The target is a YbaK/aminoacyl-tRNA synthetase-associated domain-containing protein from Streptomyces. Its site combines an exposed strand edge with a hydrophobic patch, bordered by charged residues.

Target sequence: MRGHPASEAAKCIVLRVKVDRRTTRHVLAVVPGDRRVDLAAVRALFAARYAGFSDPETAERLARAAPGTVLPFSFDPGLELVADPDVVARPRLYFNAARLDRSLLISGADYERLAKPRIERIAAPAPG

Starting minibinder, 64 residues: QDIEFEVAILLAKLFYRQPGIRSIELTLYSKDKPSRFILNRKKENGKIFVFVYFDGEQLIIELE

Modelled complex:
């Protein structure tokens, strides 16, 4: 197995963020692979009532990908792309290319230029 | 063949929407050896093309 450190992976998670009774936003959260998404930080960022993982059907539709194959790019205007600063700061950032045995490597700077994510501190601290 | 055609098209569409970027190079890791995956913007005859190149294959995508 090829050894890419988890810290260099782009972990991509579709979130459902219920701002209020009328407004639900969907967010593609991108964090380093060895970090969890800080759902409390996401909830606070949007001043929302709720932030959690999206259901699989909605995630697949918005991300244009099956679970586990979500790319760190939004292809749908209804899916807001938010990346942790540590993702775009990585010299080496890798993500799966729609298959478990394929990956693409890009610099965090080129990722930022291509994807134009909103950059916010949404990754929980790395475990100790 | 080492990457799905759909992913290549999706990345090309994103790249096309970023007109200030001339080229982005990625590395494709597969079972064998790493290979280049390149997104290029070229202007010919007043049209802008996005080229997707990976080892042994080249796709030319005219998006407009």
């Amino acid at each position: 197995m090829r050894g890419h450190p988890a810290s260099e992976a782009a972990k991509c998670i579709v979130l459902r963020v219920k701002v209020d009774r009328r407004t639900t936003r969907h967010v593609l959260a991108v964090v380093p692979g060895d970090r969890r998404v800080d759902l409390a930080a996401v909830r606070a960022l949007f001043a929302a009532r709720y932030a959690g993982f999206s259901d699989p059907e909605t995630a697949e539709r918005l991300a244009r990908a099956a679970p586990g194959t979500v790319l760190p790019f939004s292809f749908d205007p209804g899916l807001e792309l938010v990346a942790d600063p540590d993702v775009v700061a990585r010299p080496r950032l890798y993500f799966n290319a729609a298959r478990l045995d394929r990956s693409l490597l890009i610099s965090g700077a080129d990722y930022e230029r291509l994807a134009k994510p909103r950059i916010e501190r949404i990754a929980a601290p790395a475990p100790g | 063949q080492d990457i799905e055609f759909e992913v290549a098209i999706l990345l090309a569409k994103l790249f096309y929407r970023q007109p200030g970027i001339r080229s982005i190079e990625l590395t494709l890791y597969s079972k064998d050896k790493p290979s280049r995956f390149i997104l290029n913007r070229k202007k010919e005859n007043g049209k802008i093309f996005v080229f997707v190149y990976f080892d042994g294959e080249q796709l030319i995508i005219e998006l407009e």

All structures and binding effects described here come from computational prediction, not from experiment.

At the start, the binder's first helix lies against target L71, F73, F75, A97 and L114, while its first strand pairs with the backbone of target S103 and L105. Each candidate adds mutations to the baseline, the best design so far, and they carry forward only if the candidate improves on it. Residues belong to the binder unless marked as the target's.

Problem: Would I3D and V7W make the binder hold the target any differently from the baseline?

Solution: Yes, far more weakly, by prediction. Helix residues I3 and V7 both touch target A97, and V7 also meets target L71. The candidate cannot be placed reliably. Either a charge or a bulky ring may fit this nonpolar surface poorly.

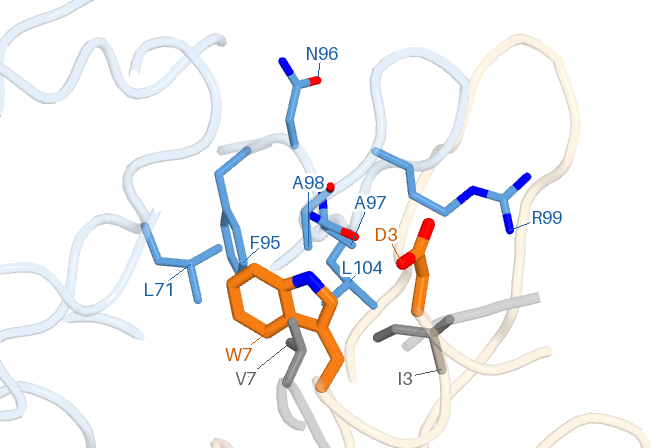
I3D and V7W on the baseline pose near target L71 and A97, with old side chains gray, new ones orange and target residues blue. These views use one predicted model apiece and draw its polar contacts as dashes; the text counts only contacts that most of the models share.

Problem: Is binding better after T27W and S30Y, or not?

Solution: It is predicted to be worse. W27 keeps the backbone hydrogen bond to target L105 but loses threonine's packing there. Y30 adds target D101 to the existing contact with target R102. Meanwhile L26 and F37 lose target L104, suggesting that the added bulk shifts the sheet.

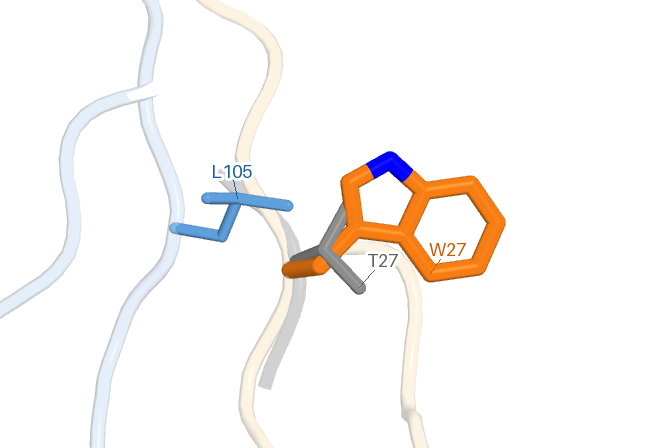
T27W beside target L105.

Problem: How, do Y29R and F37I change binding?

Solution: They erode predicted binding. Strand residue 29 trades packing against target H4 and L105 for hydrogen bonds to target Y94 and the backbone of target R2. I37 hardly reaches target L104, which phenylalanine covers. The new polar contacts may not repay the lost aromatic packing.

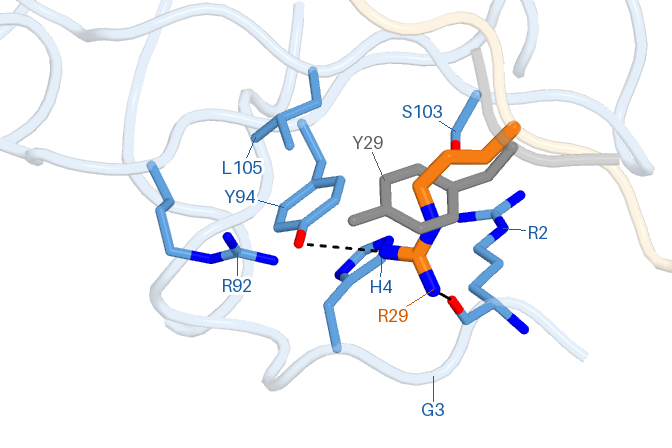
Y29R among target R2, H4, Y94 and L105.

Problem: Is Q18N with I24R a gain, a loss or neutral for binding?

Solution: A large predicted loss. In the baseline, loop residue Q18 hydrogen-bonds to the backbone of target L114, and strand residue I24 packs against that leucine. No dependable arrangement emerges for the candidate. The shorter amide may fall short, and arginine may sit badly in a hydrophobic spot.

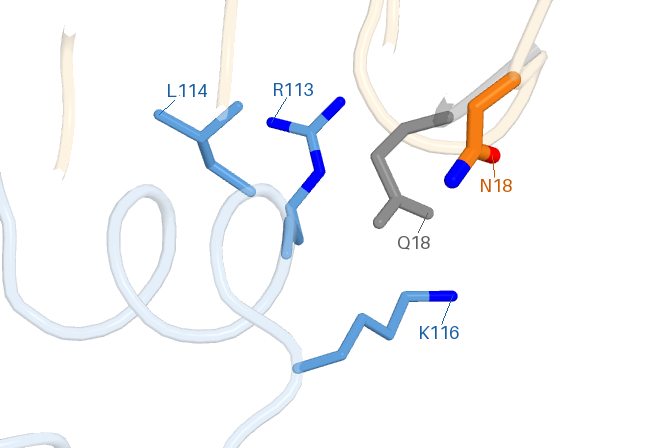
Q18N on the baseline pose near target R113, L114 and K116.

Problem: Are F15V and E62I likely to raise or lower affinity?

Solution: They are predicted to raise it, and this candidate becomes the baseline. V15 retains phenylalanine's contact with target L114, while position 62 has no lasting target contact in either form. Along the helix, V7 gains target L104, L10 gains target L71, and R17 bonds to the backbone of target S74, although L11 loses target F73. The smaller valine may let the helix resettle, but neither mutation is tested alone.

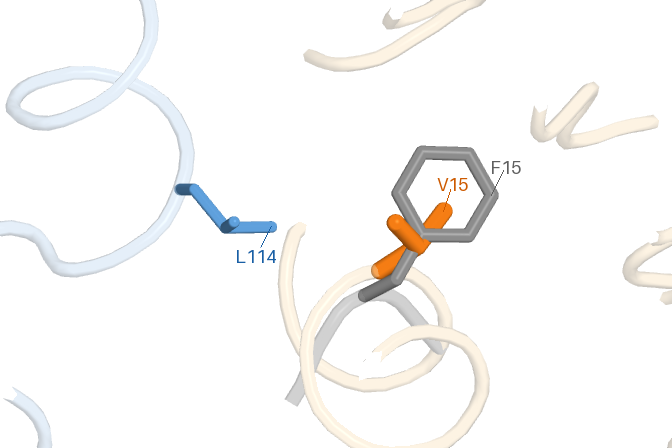
F15V beside target L114.

Problem: Could L10V and I24E change the binder's grip?

Solution: Yes, the modelled grip loosens sharply. L10 covers target L71 and F75, and I24 lies against target I106, D110 and L114. The candidate's placement is uncertain. Valine has less reach, and glutamate would put a negative charge between hydrophobic side chains and an aspartate.

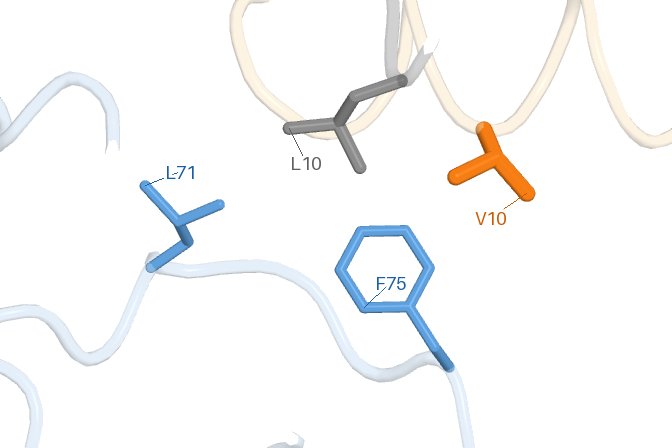
L10V on the baseline pose near target L71 and F75.

Problem: Would Q18N and T27I leave the binder binding any differently?

Solution: Yes, it is expected to bind more weakly. N18 bonds to the backbone of target R113, giving up glutamine's bond and packing with target L114. I27 preserves threonine's contacts with target L105, so position 18 is the likelier cause.

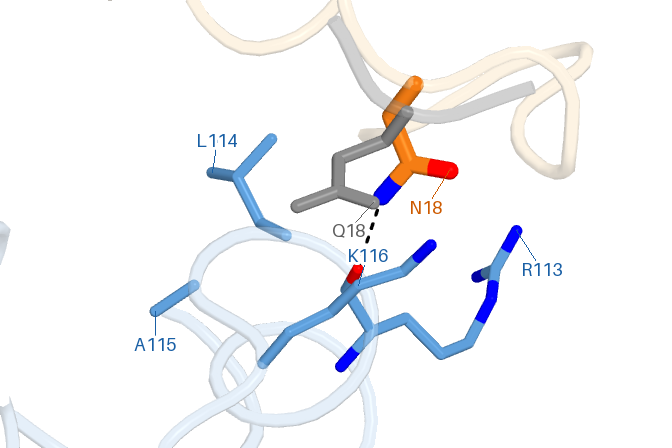
Q18N beside target R113 and L114.

Problem: Is binding better with L14I and L26Y, or not?

Solution: It is far worse in the prediction. L14 nestles among target F73, F75 and L114, and L26 meets target I106. The candidate has no trustworthy pose. Branching near the helix backbone or burying a tyrosine hydroxyl could each disturb this hydrophobic centre.

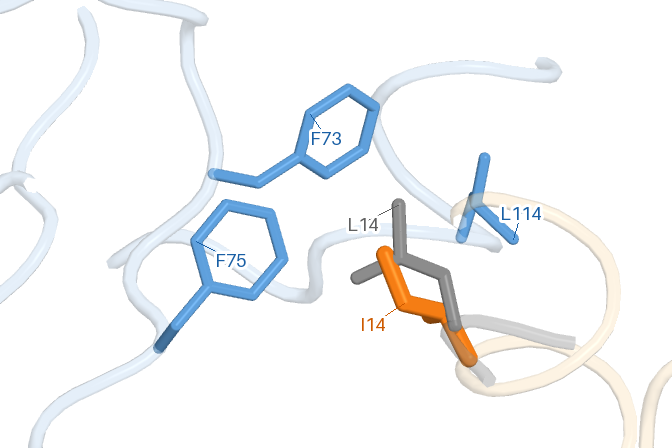
L14I among target F73, F75 and L114.

Problem: Briefly, what do L10R and Y29F do to binding?

Solution: They leave predicted binding about as it is. R10 loses target L71 but still touches target F75 and bonds to the backbone of target R64. F29 keeps tyrosine's contacts with target H4, Y94 and L105, suggesting that the ring matters more than the hydroxyl. The baseline stands.

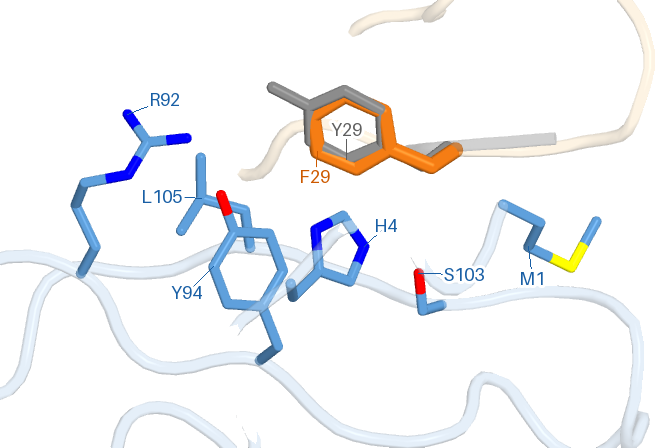
Y29F among target H4, Y94 and L105.

Problem: Does E4L with Q18L count as gain, loss or neutral?

Solution: A large loss of computed binding. Leucines can form neither the E4 salt bridge to target R102 nor the Q18 side-chain bond to the backbone of target L114. Without a reliable pose, the cost cannot be divided between them.

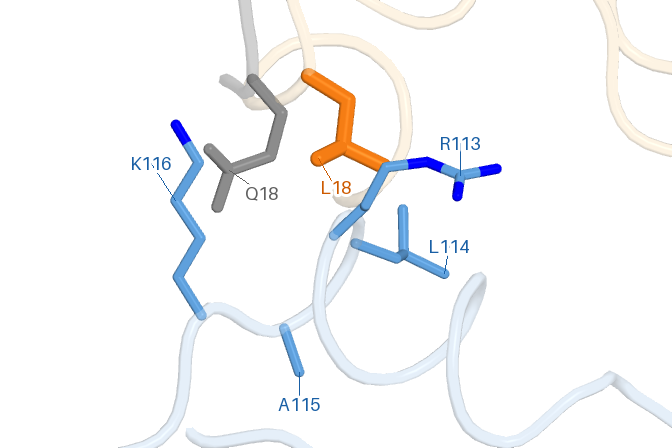
Q18L near target R113, L114 and K116.

Problem: Is the candidate with R17K and Q18L likely to gain or lose affinity?

Solution: It is predicted to lose a great deal. K17 drops arginine's bond to the backbone of target S74. L18 packs against target L114 and K116 but lacks glutamine's hydrogen bond. Nonpolar contact seems a poor substitute for these polar anchors at the helix's end.

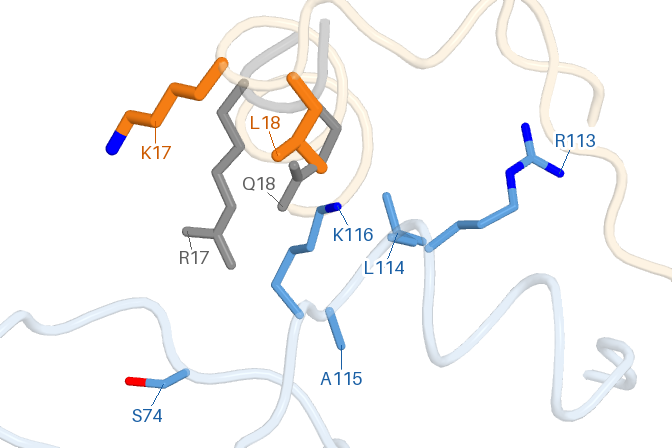
R17K and Q18L near target S74, L114 and K116.

Problem: Could E4I and I9R change the binder's grip?

Solution: Yes, the modelled grip tightens, and both join F15V and E62I in the baseline. I4 replaces the salt bridge to target R102 with packing, while position 9 makes no persistent target contact before or after. I3 gains target A98, and V7 moves from target L104 to target L71 and A97. The helix's start may sit better, even though L10 loses target L71 and V15 loses target L114. Either mutation could be responsible.

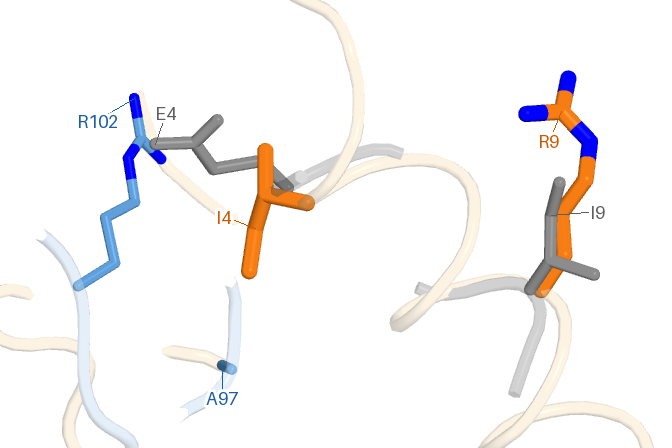
E4I and I9R with target A97 and R102, the old binder laid onto the new pose.

Problem: Would L10R and V52I make any difference to binding?

Solution: Yes, predicted binding is weaker. R10 keeps leucine's contact with target F75 and adds target R64, but V7 loses target A97 and I24 loses target L114. Position 52 stays off the interface, so any effect of isoleucine there is presumably through the binder's fold.

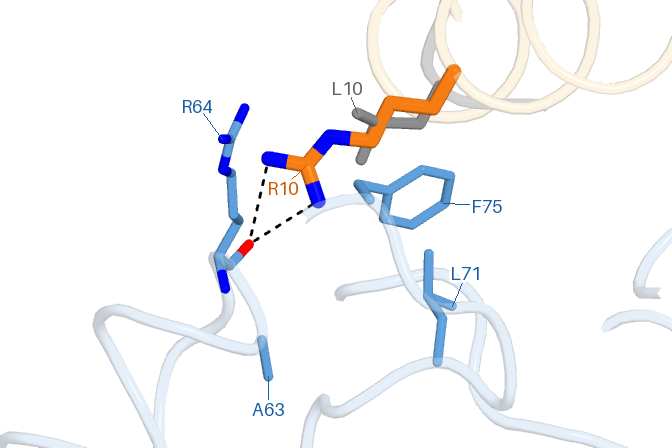
L10R near target R64, L71 and F75.

Problem: Is binding better after I24V and L26P, or not?

Solution: It is predicted to be far worse. I24 touches target L114, and L26 sits among target F95, L104, L105 and I106. The candidate docks differently, with neither position engaged. Proline lacks a backbone NH and probably distorts the pairing strand.

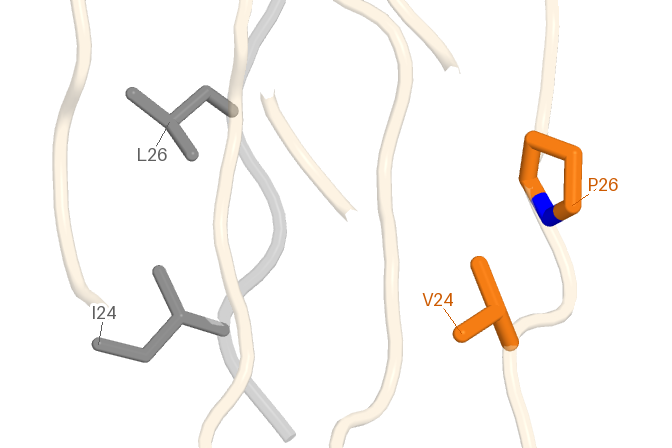
I24V and L26P, with the old binder laid onto the new pose.

Problem: In short, how do L10F and L26F affect binding?

Solution: They weaken it in the model. F10 adds target L71 alongside target F75, and F26 exchanges target L105 for target L114. However, I3, I4 and V7 lose target A98, R102 and L71, respectively, while other contacts form. The larger rings may nudge the helix out of position.

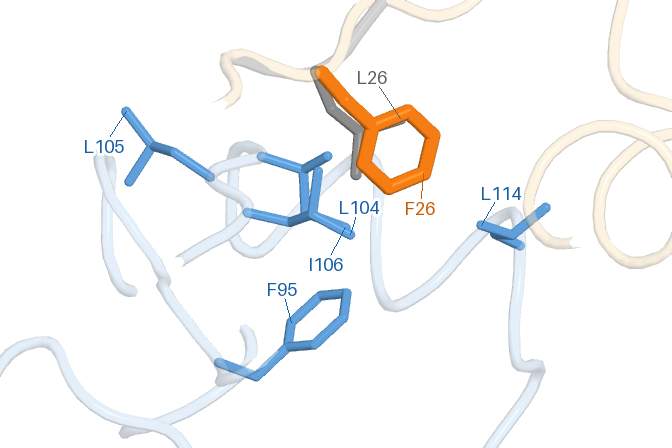
L26F among target F95, L104, I106 and L114.

Problem: Is L10R with D32K a gain, a loss or neutral?

Solution: Neutral for predicted binding, so neither is kept. R10 again holds target F75 and reaches target R64. Loop residue D32 only grazes target R2 and G3, and K32 finds no regular partner. Polar links from S30, K31 and D55 to target D101 and R102 disappear, perhaps offset by the arginine's new bond.

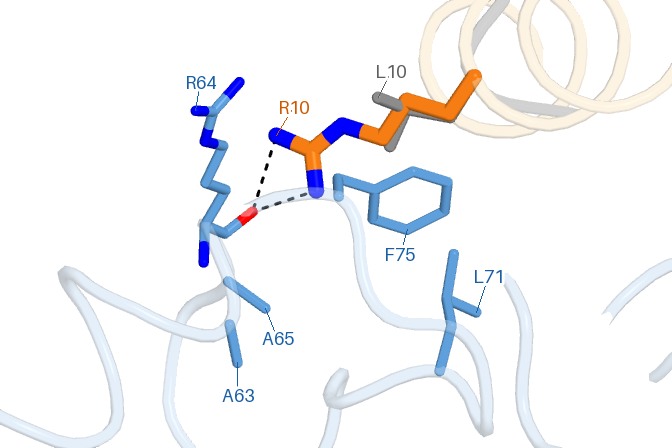
L10R near target R64, A65 and F75.

Problem: Are L10R and K31P likely to raise or lower affinity?

Solution: They are expected to lower it. R10 again touches target R64 and F75, while P31 merely rests against target D101, losing lysine's backbone hydrogen bond. I4 and V7 also lose packing. Since L10R appears in two neutral candidates, proline is the stronger suspect.

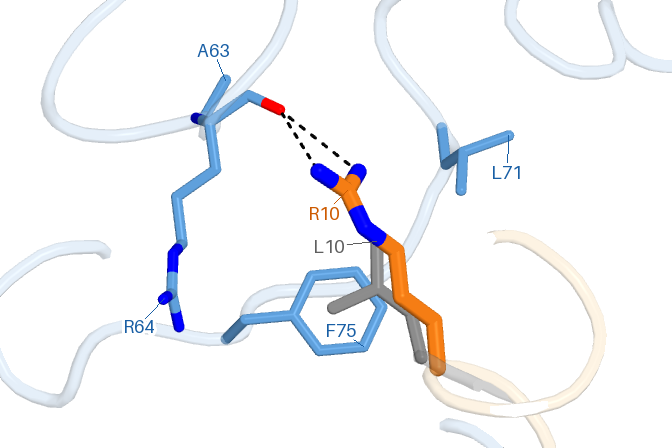
L10R with target R64, L71 and F75.

Problem: Could E25P and R41Q alter the binder's grip?

Solution: Yes, the computed grip loosens greatly, and no convincing pose remains. E25 only brushes target D110 and R41 has no stable target contact, so direct contacts do not explain this. Proline may be disrupting the first strand.

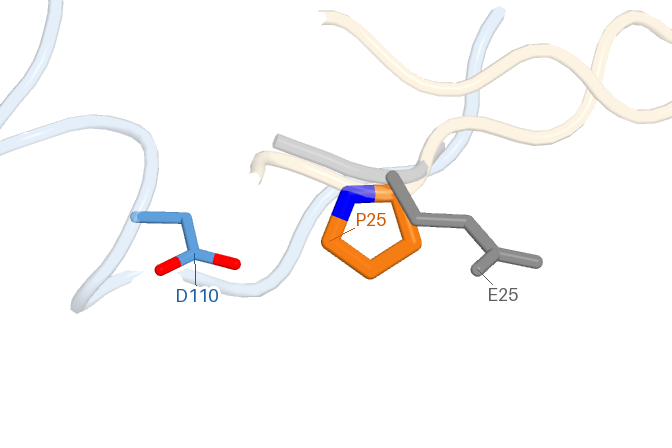
E25P near target D110.

Problem: Would V7I and G20D leave the binder binding any differently?

Solution: No, predicted binding is essentially the same, and the baseline stands. I7 packs against target L71 and A97 as valine does. Loop position 20 swaps a glancing contact with target R113 for one with target K116. Both changes appear to fit without adding much.

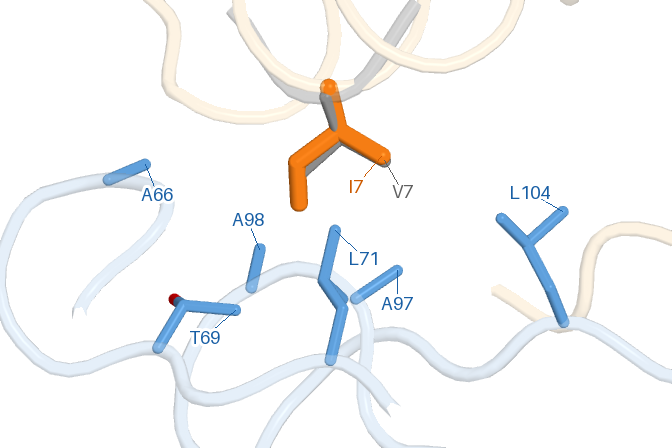
V7I near target L71 and A97.

The best design carries E4I, I9R, F15V and E62I, and is predicted to bind far better than the start, with a confidently modelled interface.

Final sequence: QDIIFEVARLLAKLVYRQPGIRSIELTLYSKDKPSRFILNRKKENGKIFVFVYFDGEQLIIILE

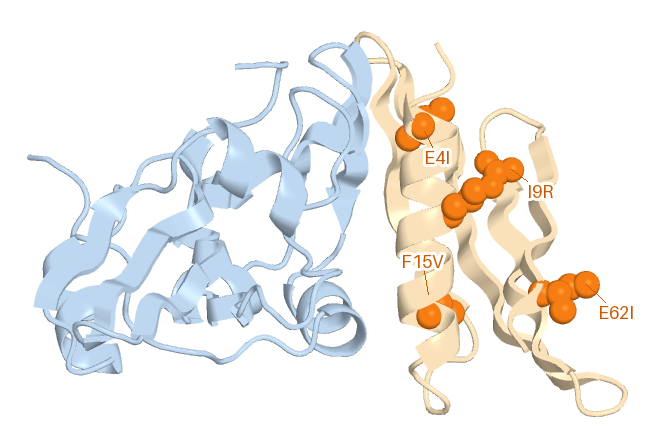
The final complex, with the target pale blue, the binder pale orange and the mutated side chains as orange spheres.

The predictions favor a helix and a strand presenting moderately sized aliphatic side chains. On the helix, I3, I4 and V7 cover target A98, R102, L71 and A97, while L10, L11 and L14 cover target F73 and F75. Isoleucine at 4 and valine at 15 each belong to an improving pair whose other mutation lies off the interface. Isoleucine seems tolerated at 7, and arginine at 10 in some combinations.

On the strand, T27 and Y29 pair with the backbone of target L105 and S103. I24, L26 and L28 cover target L114, F95, I106 and L104, helped by F37 next door, and position 29 appears to want an aromatic ring. Polar residues suit the rim: S30 and D55 engage target R102, K31 bonds to the backbone of target D101, and glutamine is best kept at 18, although it ends up only packing against target K116.

Because the mutations come in pairs, the cautions are inferences. The predictions disfavor proline at 25, 26 or 31, charge at 3 or 24, large aromatic rings at 7, 26 or 27, and asparagine or leucine at 18.